Shaping a minibinder against a Gcp-like domain

An arginine stands out on the target, a Gcp-like domain-containing protein from the Parcubacteria group: it places a positive charge beside a largely nonpolar helical surface. Our binder is a helical protein of 63 residues. All structures here are computed, and the effect of each sequence change is inferred from those predictions rather than measured.

Target sequence: MFLYLDTTSGNEINLFLYDQVGRQVDSRTQAIDRDESEKLLVMIKNFLPQAKNIQGIVVVKGPRGRFSAIRSGVVAANLLAFAWDVPVVGIESGENVKSALKHLGEIKNFGEAVLPIYEKGPNIGE

Starting binder: MSEATKKLLKNVKAFVKAEDSLDEEEKEQLKKIFREGLEILGLSDKPGLSELMDEIDDIIDDN

A model of the two together, with the target as the first chain:
Amino acid sequence: MFLYLDTTSGNEINLFLYDQVGRQVDSRTQAIDRDESEKLLVMIKNFLPQAKNIQGIVVVKGPRGRFSAIRSGVVAANLLAFAWDVPVVGIESGENVKSALKHLGEIKNFGEAVLPIYEKGPNIGE
Amino acid sequence: MSEATKKLLKNVKAFVKAEDSLDEEEKEQLKKIFREGLEILGLSDKPGLSELMDEIDDIIDDN
Repeated sequence: MFLYLDTTSGNEINLFLYDQVGRQVDSRTQAIDRDESEKLLVMIKNFLPQAKNIQGIVVVKGPRGRFSAIRSGVVAANLLAFAWDVPVVGIESGENVKSALKHLGEIKNFGEAVLPIYEKGPNIGE
Repeated sequence: MSEATKKLLKNVKAFVKAEDSLDEEEKEQLKKIFREGLEILGLSDKPGLSELMDEIDDIIDDN
């Protein structure tokens, strides 16, 4: 099973579970109001007692979303990967999760942390 | 210090270095995220993990 973590979709946290062929087998959504860091790991712990044998983690690393939301999700994913000794990979907003799941299948252990990507300010487009 | 702990600290350093410039509020938020994460995962009270949080705090403060 692979855990998918997205804290970047506005006022909610989304958790998904994927099987080895990339099929979504479970999901959980929780509303937030700038309190994602307080809610995220508890939500994951409550979600995962039923979902044994997590083999890897996918996290949305940005660039869309509040900086604090991206930061919280990426740090949580990296800590879980370390604690469980599983790989972690990041995807950008809107990327196809299947390529990330394929990449996870090629890695066996925690290795490199995912790094966040942040959106440029609205005035940088000039 | 264990190889796993060294790897974690290396990755924390890479993460904090990838952050551009953190103000004091952002630094405290980041410390809170790491501390709460380690506590929830049951890692905060083991020998060496207290020292791990001290190292993480120092890495964040040096940003």

That arginine is the target's R71, and it begins paired with binder E19. The binder's first helix also meets the target's F82 and the loop around F110, while its second lies across the target's V75 and L79. Each step makes several swaps in the baseline, the best binder so far, so explanations involving any one swap are inferences.

Step 1 swaps L to F at position 8, L to F at position 41 and L to I at position 43. Predicted binding increases. Binder F8 keeps the target's F82 and adds F110. In the second helix, binder F41 gives up the target's L79 and A83 but spans its L41, I44, K45, L80 and W84. The broader rings plausibly cover enough nonpolar surface to outweigh the contacts lost at position 43. All three swaps enter the baseline.

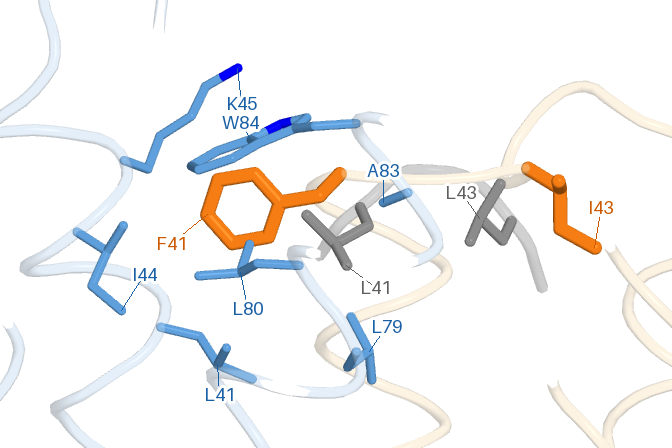
L to F at position 41 and L to I at position 43 near the target's L41, I44, K45, L80 and W84, with old side chains gray, new ones orange and target residues blue. The close-ups each come from a single predicted structure, whose polar contacts are dashed; only those that persist from model to model count as bonds in the text.

Step 2 swaps S to M at position 21, E to K at position 26 and L to F at position 30. This produces much weaker predicted binding. Binder E26 forms a salt bridge with the target's R71, whereas lysine puts like charges together, a likely penalty. Binder F30 lies against R71 instead of the target's V75, and position 21 still finds no lasting partner.

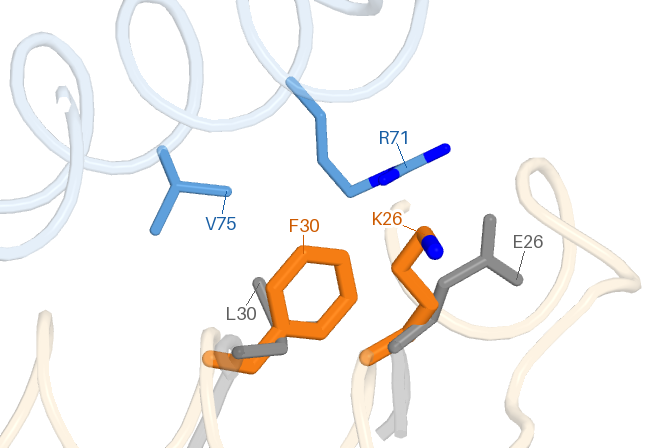
E to K at position 26 and L to F at position 30, with the target's R71 and V75.

Step 3 swaps A to L at position 4, K to L at position 7, E to H at position 19 and L to K at position 22. In the model, these seem to hurt binding. Binder L4 gains packing, but L7 cannot make lysine's hydrogen bond to the target's F110 backbone. Binder H19 exchanges the target's R71 and Y118 for P116. The lost polar links may outweigh the added nonpolar contact.

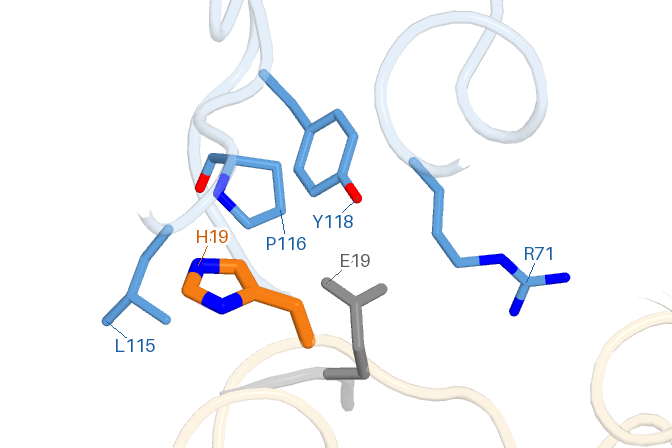
E to H at position 19, with the target's R71, P116 and Y118.

Step 4 swaps F to E at position 15, L to T at position 30 and G to I at position 37. The modeled complex is greatly destabilized, with no reliable placement of the binder. Binder F15 normally covers the target's R71, V74, V75, L115 and P116. Burying a carboxylate on this mostly nonpolar patch would be costly, and isoleucine may crowd the space glycine leaves.

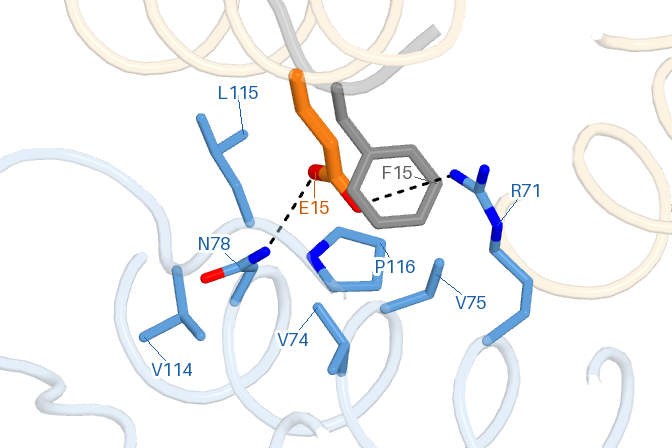
F to E at position 15, with the target's R71, V74, V75 and P116.

Step 5 swaps F to L at position 8, E to D at position 19 and G to A at position 37. The variant is predicted to be a severely compromised binder. Binder D19 keeps the salt bridge but loses the hydrogen bond to the target's Y118. Binder L8 no longer reaches F110, and N11 loses its bond to the target's G111. The first helix appears to loosen, although binder A37 gains contact with the target's L41 and L79.

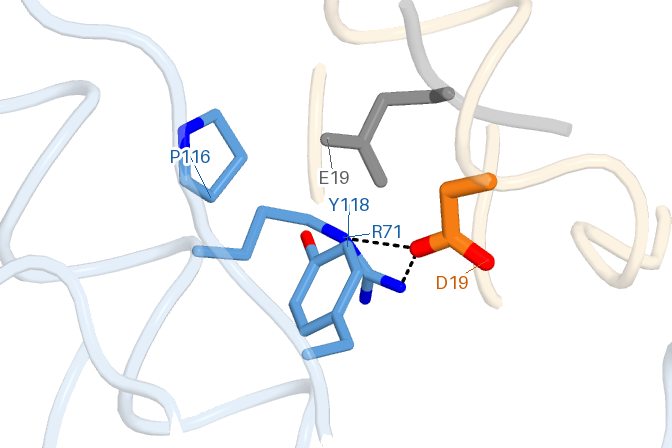
E to D at position 19, with the target's R71, P116 and Y118.

For step 6, consider E to Q at position 19, Q to E at position 29, I to L at position 33 and F to Y at position 34, which together improve predicted binding. Binder Q19 gives up the salt bridge to the target's R71 but keeps its bond to Y118. Binder E29 takes up that bridge and hydrogen-bonds to the target's S37, so the second helix now offers the arginine two acids. Binder L33 shifts from the target's S37 to its L41, and Y34 keeps V75. All four swaps are carried forward.

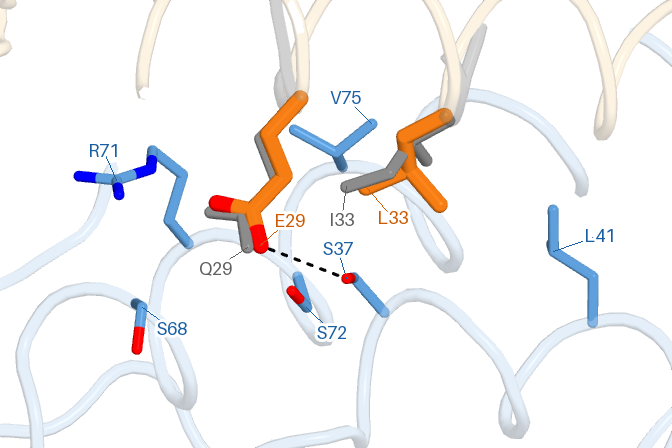
I to L at position 33 and Q to E at position 29, with the target's S37, L41, R71 and V75.

Step 7 swaps N to K at position 11, Q to D at position 19 and Y to F at position 34. Predicted binding decreases sharply. Binder K11 bonds to the target's backbone at F110 rather than G111, while binder K7 and F8 lose their packing against F110. The longer side chain may disturb the fit to this loop. Binder D19 pairs with R71, but E29 stops doing so.

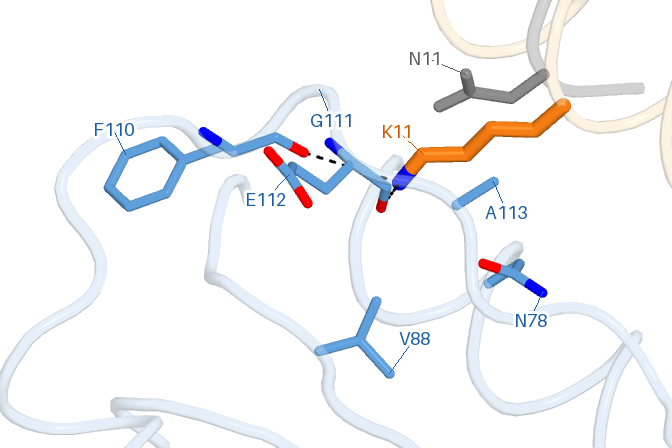
N to K at position 11, with the target's F110, G111, E112 and A113.

Step 8 swaps Q to Y at position 19, E to G at position 26, F to Y at position 41 and L to K at position 52. The result is far weaker predicted binding and no dependable pose. There are no new contacts to interpret, but glycine at 26 removes an acid facing the target's R71 and may also weaken the second helix.

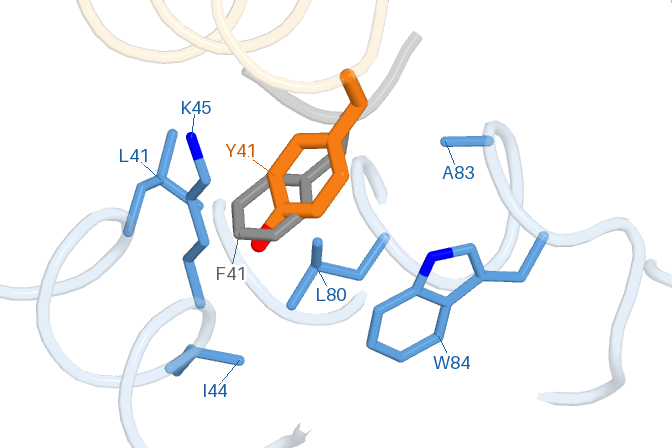
F to Y at position 41, with the target's L41, I44, L80 and W84.

Step 9 swaps D to A at position 20, S to V at position 21, L to M at position 33 and E to S at position 36. The set looks roughly neutral for predicted binding. Binder M33 keeps leucine's partners and adds the target's S37 and A76, while the other three positions scarcely engage the target. More contact need not mean a better design, and the baseline stays.

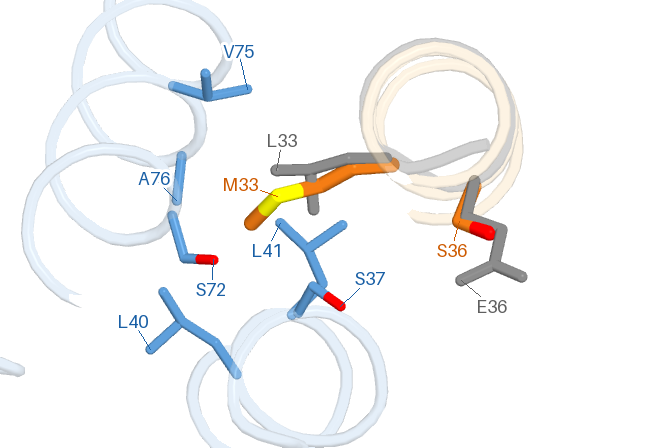
L to M at position 33 and E to S at position 36, with the target's S37, L41, V75 and A76.

Step 10 swaps D to L at position 20, E to V at position 26 and F to W at position 41. When modeled, the complex is strongly destabilized and the binder's position is uncertain. Valine cannot pair with the target's R71, and tryptophan may be too bulky for the patch that binder F41 fills.

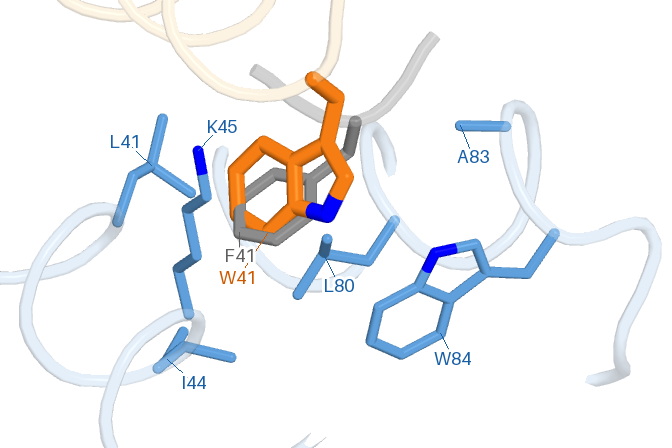
F to W at position 41, with the target's L41, I44, L80 and W84.

Step 11 swaps E to Q at position 26, Y to F at position 34 and F to M at position 41. This variant behaves as a poorer binder in the prediction. Binder Q26 only grazes the target's R71, and E29 loses both R71 and S37. Glutamine has nearly glutamate's shape, which suggests that the charge matters. Binder M41 also lets go of the target's L41, I44 and K45.

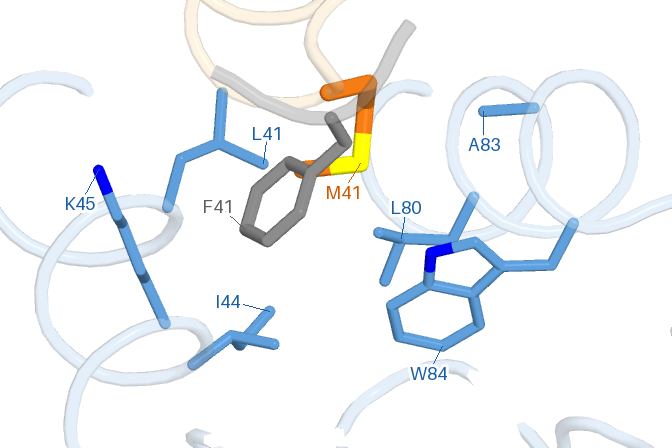
F to M at position 41, with the target's L41, I44, K45, L80 and W84.

For step 12, take F to R at position 8, A to T at position 18 and F to N at position 41, which greatly worsen predicted binding. Binder R8 hydrogen-bonds to the target's F82 backbone and N41 to its W84, but the packing on the target's F110, L41, I44, K45 and L80 disappears. New hydrogen bonds seem a poor exchange for two well-seated rings.

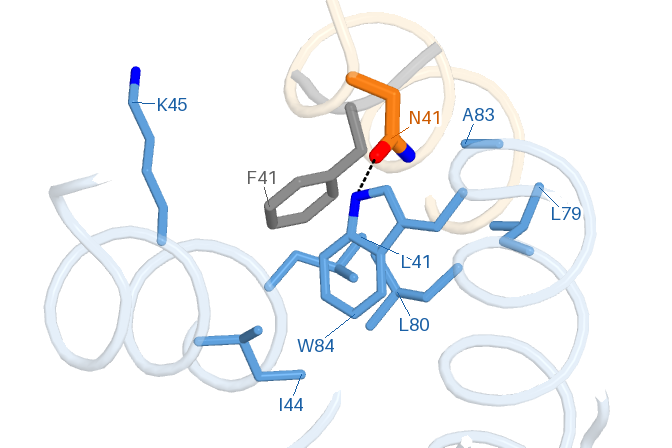
F to N at position 41, with the target's L80, A83 and W84.

Step 13 swaps F to E at position 8, A to G at position 18 and Q to W at position 19. The computed change in binding is a large decrease. Binder E8 sets a charge against the target's F82 and loses F110, as does binder K7. Binder W19 rests on the target's R71, P116 and Y118 but lacks glutamine's hydrogen bond, and glycine may loosen the helix.

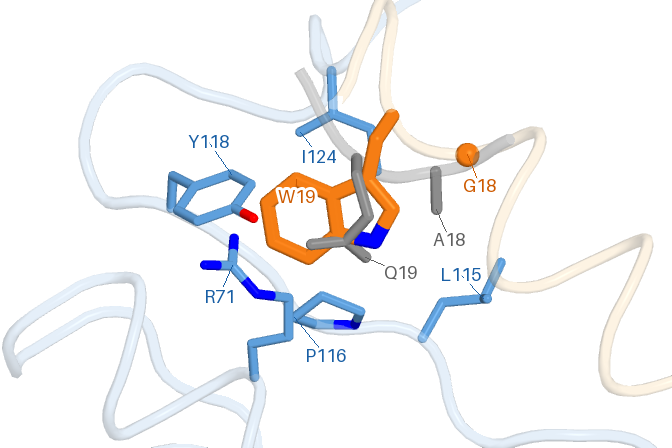
Q to W at position 19 and A to G at position 18, with the target's R71, P116 and Y118.

Step 14 swaps F to L at position 8, Q to E at position 19, D to E at position 20 and L to I at position 33. What follows is weaker predicted binding. Three of these restore starting residues. Binder L8 again misses the target's F110, and I33 misses the target's L41. Binder E19 regains R71 as E29 loses it, suggesting that these acids compete for the arginine.

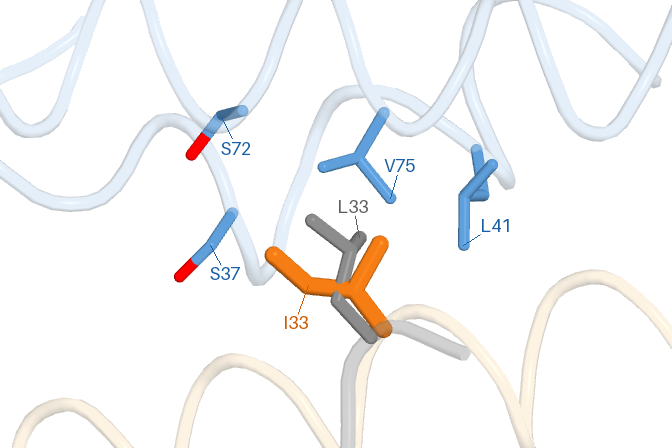
L to I at position 33, with the target's S37, L41, S72 and V75.

Step 15 swaps E to M at position 29, L to Y at position 30 and F to Y at position 41. They appear to harm modeled binding. Binder M29 still touches the target's S37 but has no polar link to it or to R71. Binder Y41 keeps most of phenylalanine's packing and adds backbone hydrogen bonds, and Y30 adds the target's V75, so the missing acid is a reasonable suspect.

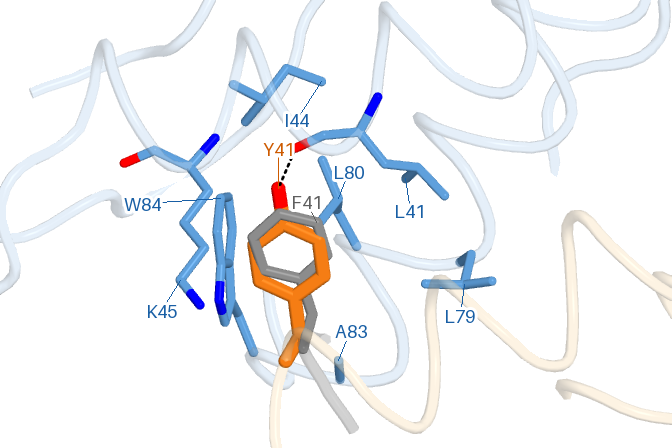
F to Y at position 41, with the target's L41, K45, L80 and W84.

Step 16 swaps E to R at position 29, L to M at position 30, G to S at position 37 and F to W at position 41. The predicted complex is heavily destabilized. Binder R29 has no stable contact, as might be expected of a positive charge near the target's R71. Binder W41 retains only the target's I44 and L80, so the larger ring reaches fewer partners.

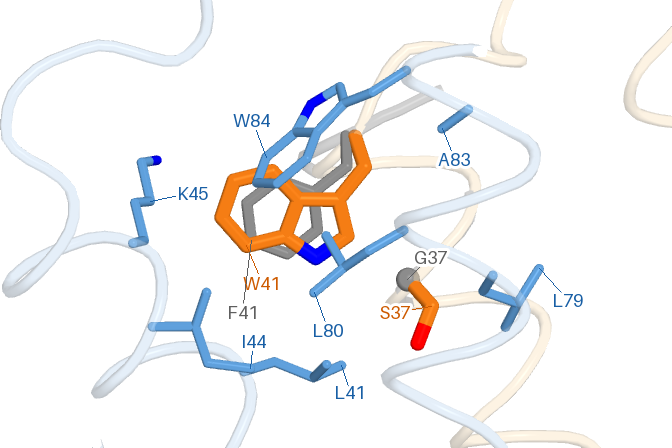
F to W at position 41 and G to S at position 37, with the target's L41, I44, L79 and L80.

Step 17 swaps T to L at position 5, N to L at position 11, D to N at position 20 and L to V at position 38. The model treats this variant as a weaker binder. Binder L11 cannot make asparagine's hydrogen bond to the target's G111, and binder F8 slips off F110. The shorter V38 loses the target's F82 and only brushes L79. Either loss could contribute.

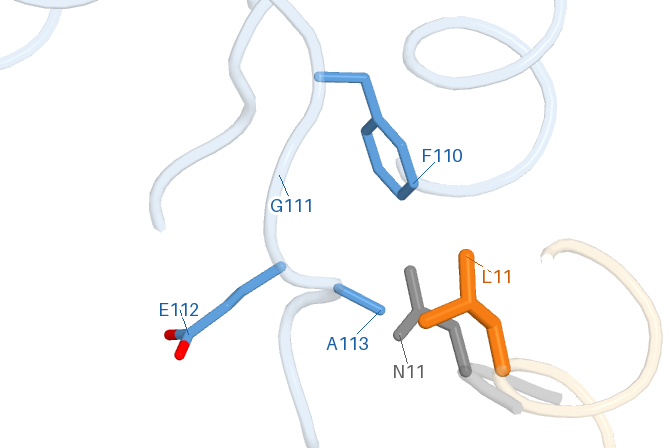
N to L at position 11, with the target's F110, G111 and A113.

For step 18, consider A to K at position 4, D to G at position 20 and S to K at position 21, which strengthen predicted binding. Alanine at 4 hardly reaches the target, whereas lysine lies along its F82, D85 and F110 and hydrogen-bonds to the F82 backbone. A long chain with a polar tip seems suited to this edge. The two loop swaps only skim the target's N123, though they could help the binder turn. All three join the baseline.

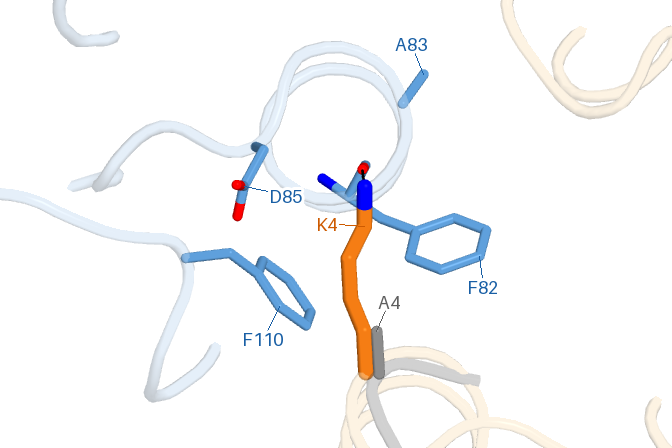
A to K at position 4, with the target's F82, D85 and F110.

Step 19 swaps F to I at position 15, Y to L at position 34 and G to Y at position 37. Predicted binding decreases. Binder I15 touches the target's N78 and A113 in place of R71, V74, V75 and P116. Binder L34 keeps the same partners, and Y37 gains several, but E29 comes away from the target's S37. The bulk at 37 may shift the helix.

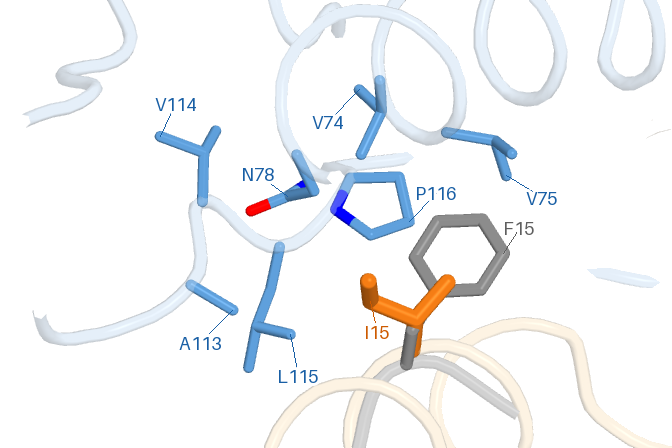
F to I at position 15, with the target's V74, V75, N78, A113 and P116.

The best design overall is that of step 18, which also carries the swaps from steps 1 and 6. It is predicted to bind far better than the start, with a confidently modeled interface.

Final binder: MSEKTKKFLKNVKAFVKAQGKLDEEEKEELKKLYREGLEIFGISDKPGLSELMDEIDDIIDDN

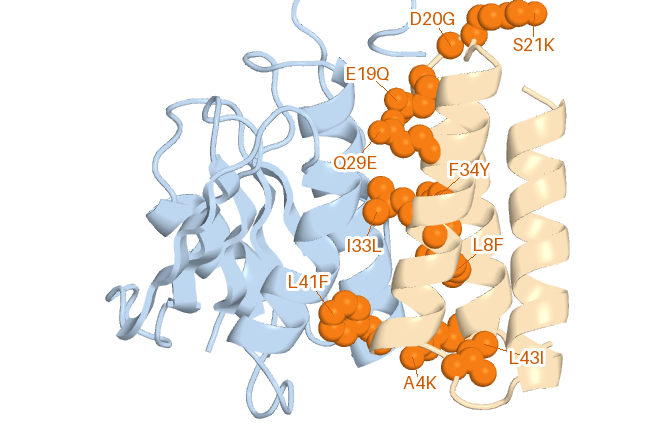
The whole final complex, with the target pale blue, the binder pale orange and side chains that differ from the start as orange spheres.

Although no swap is tested alone, the predictions favor three phenylalanines: binder position 8 against the target's F82 and F110, position 15 over its V74, V75 and P116, and position 41 on the patch between its L41 and W84. They favor glutamates at binder positions 26 and 29 for the target's R71, with glutamine at 19 for Y118. Along the first helix, they favor lysines at 4 and 7 and asparagine at 11, which meet the target's F82 backbone and the F110 to A113 loop. Leucine or methionine appears to suit position 33, with leucine at 38 and glycine at 37.

The predictions argue against removing or reversing the negative charge facing the target's R71, placing charged or small polar residues at the three aromatic positions, enlarging position 41 to tryptophan, and adding bulk at position 37.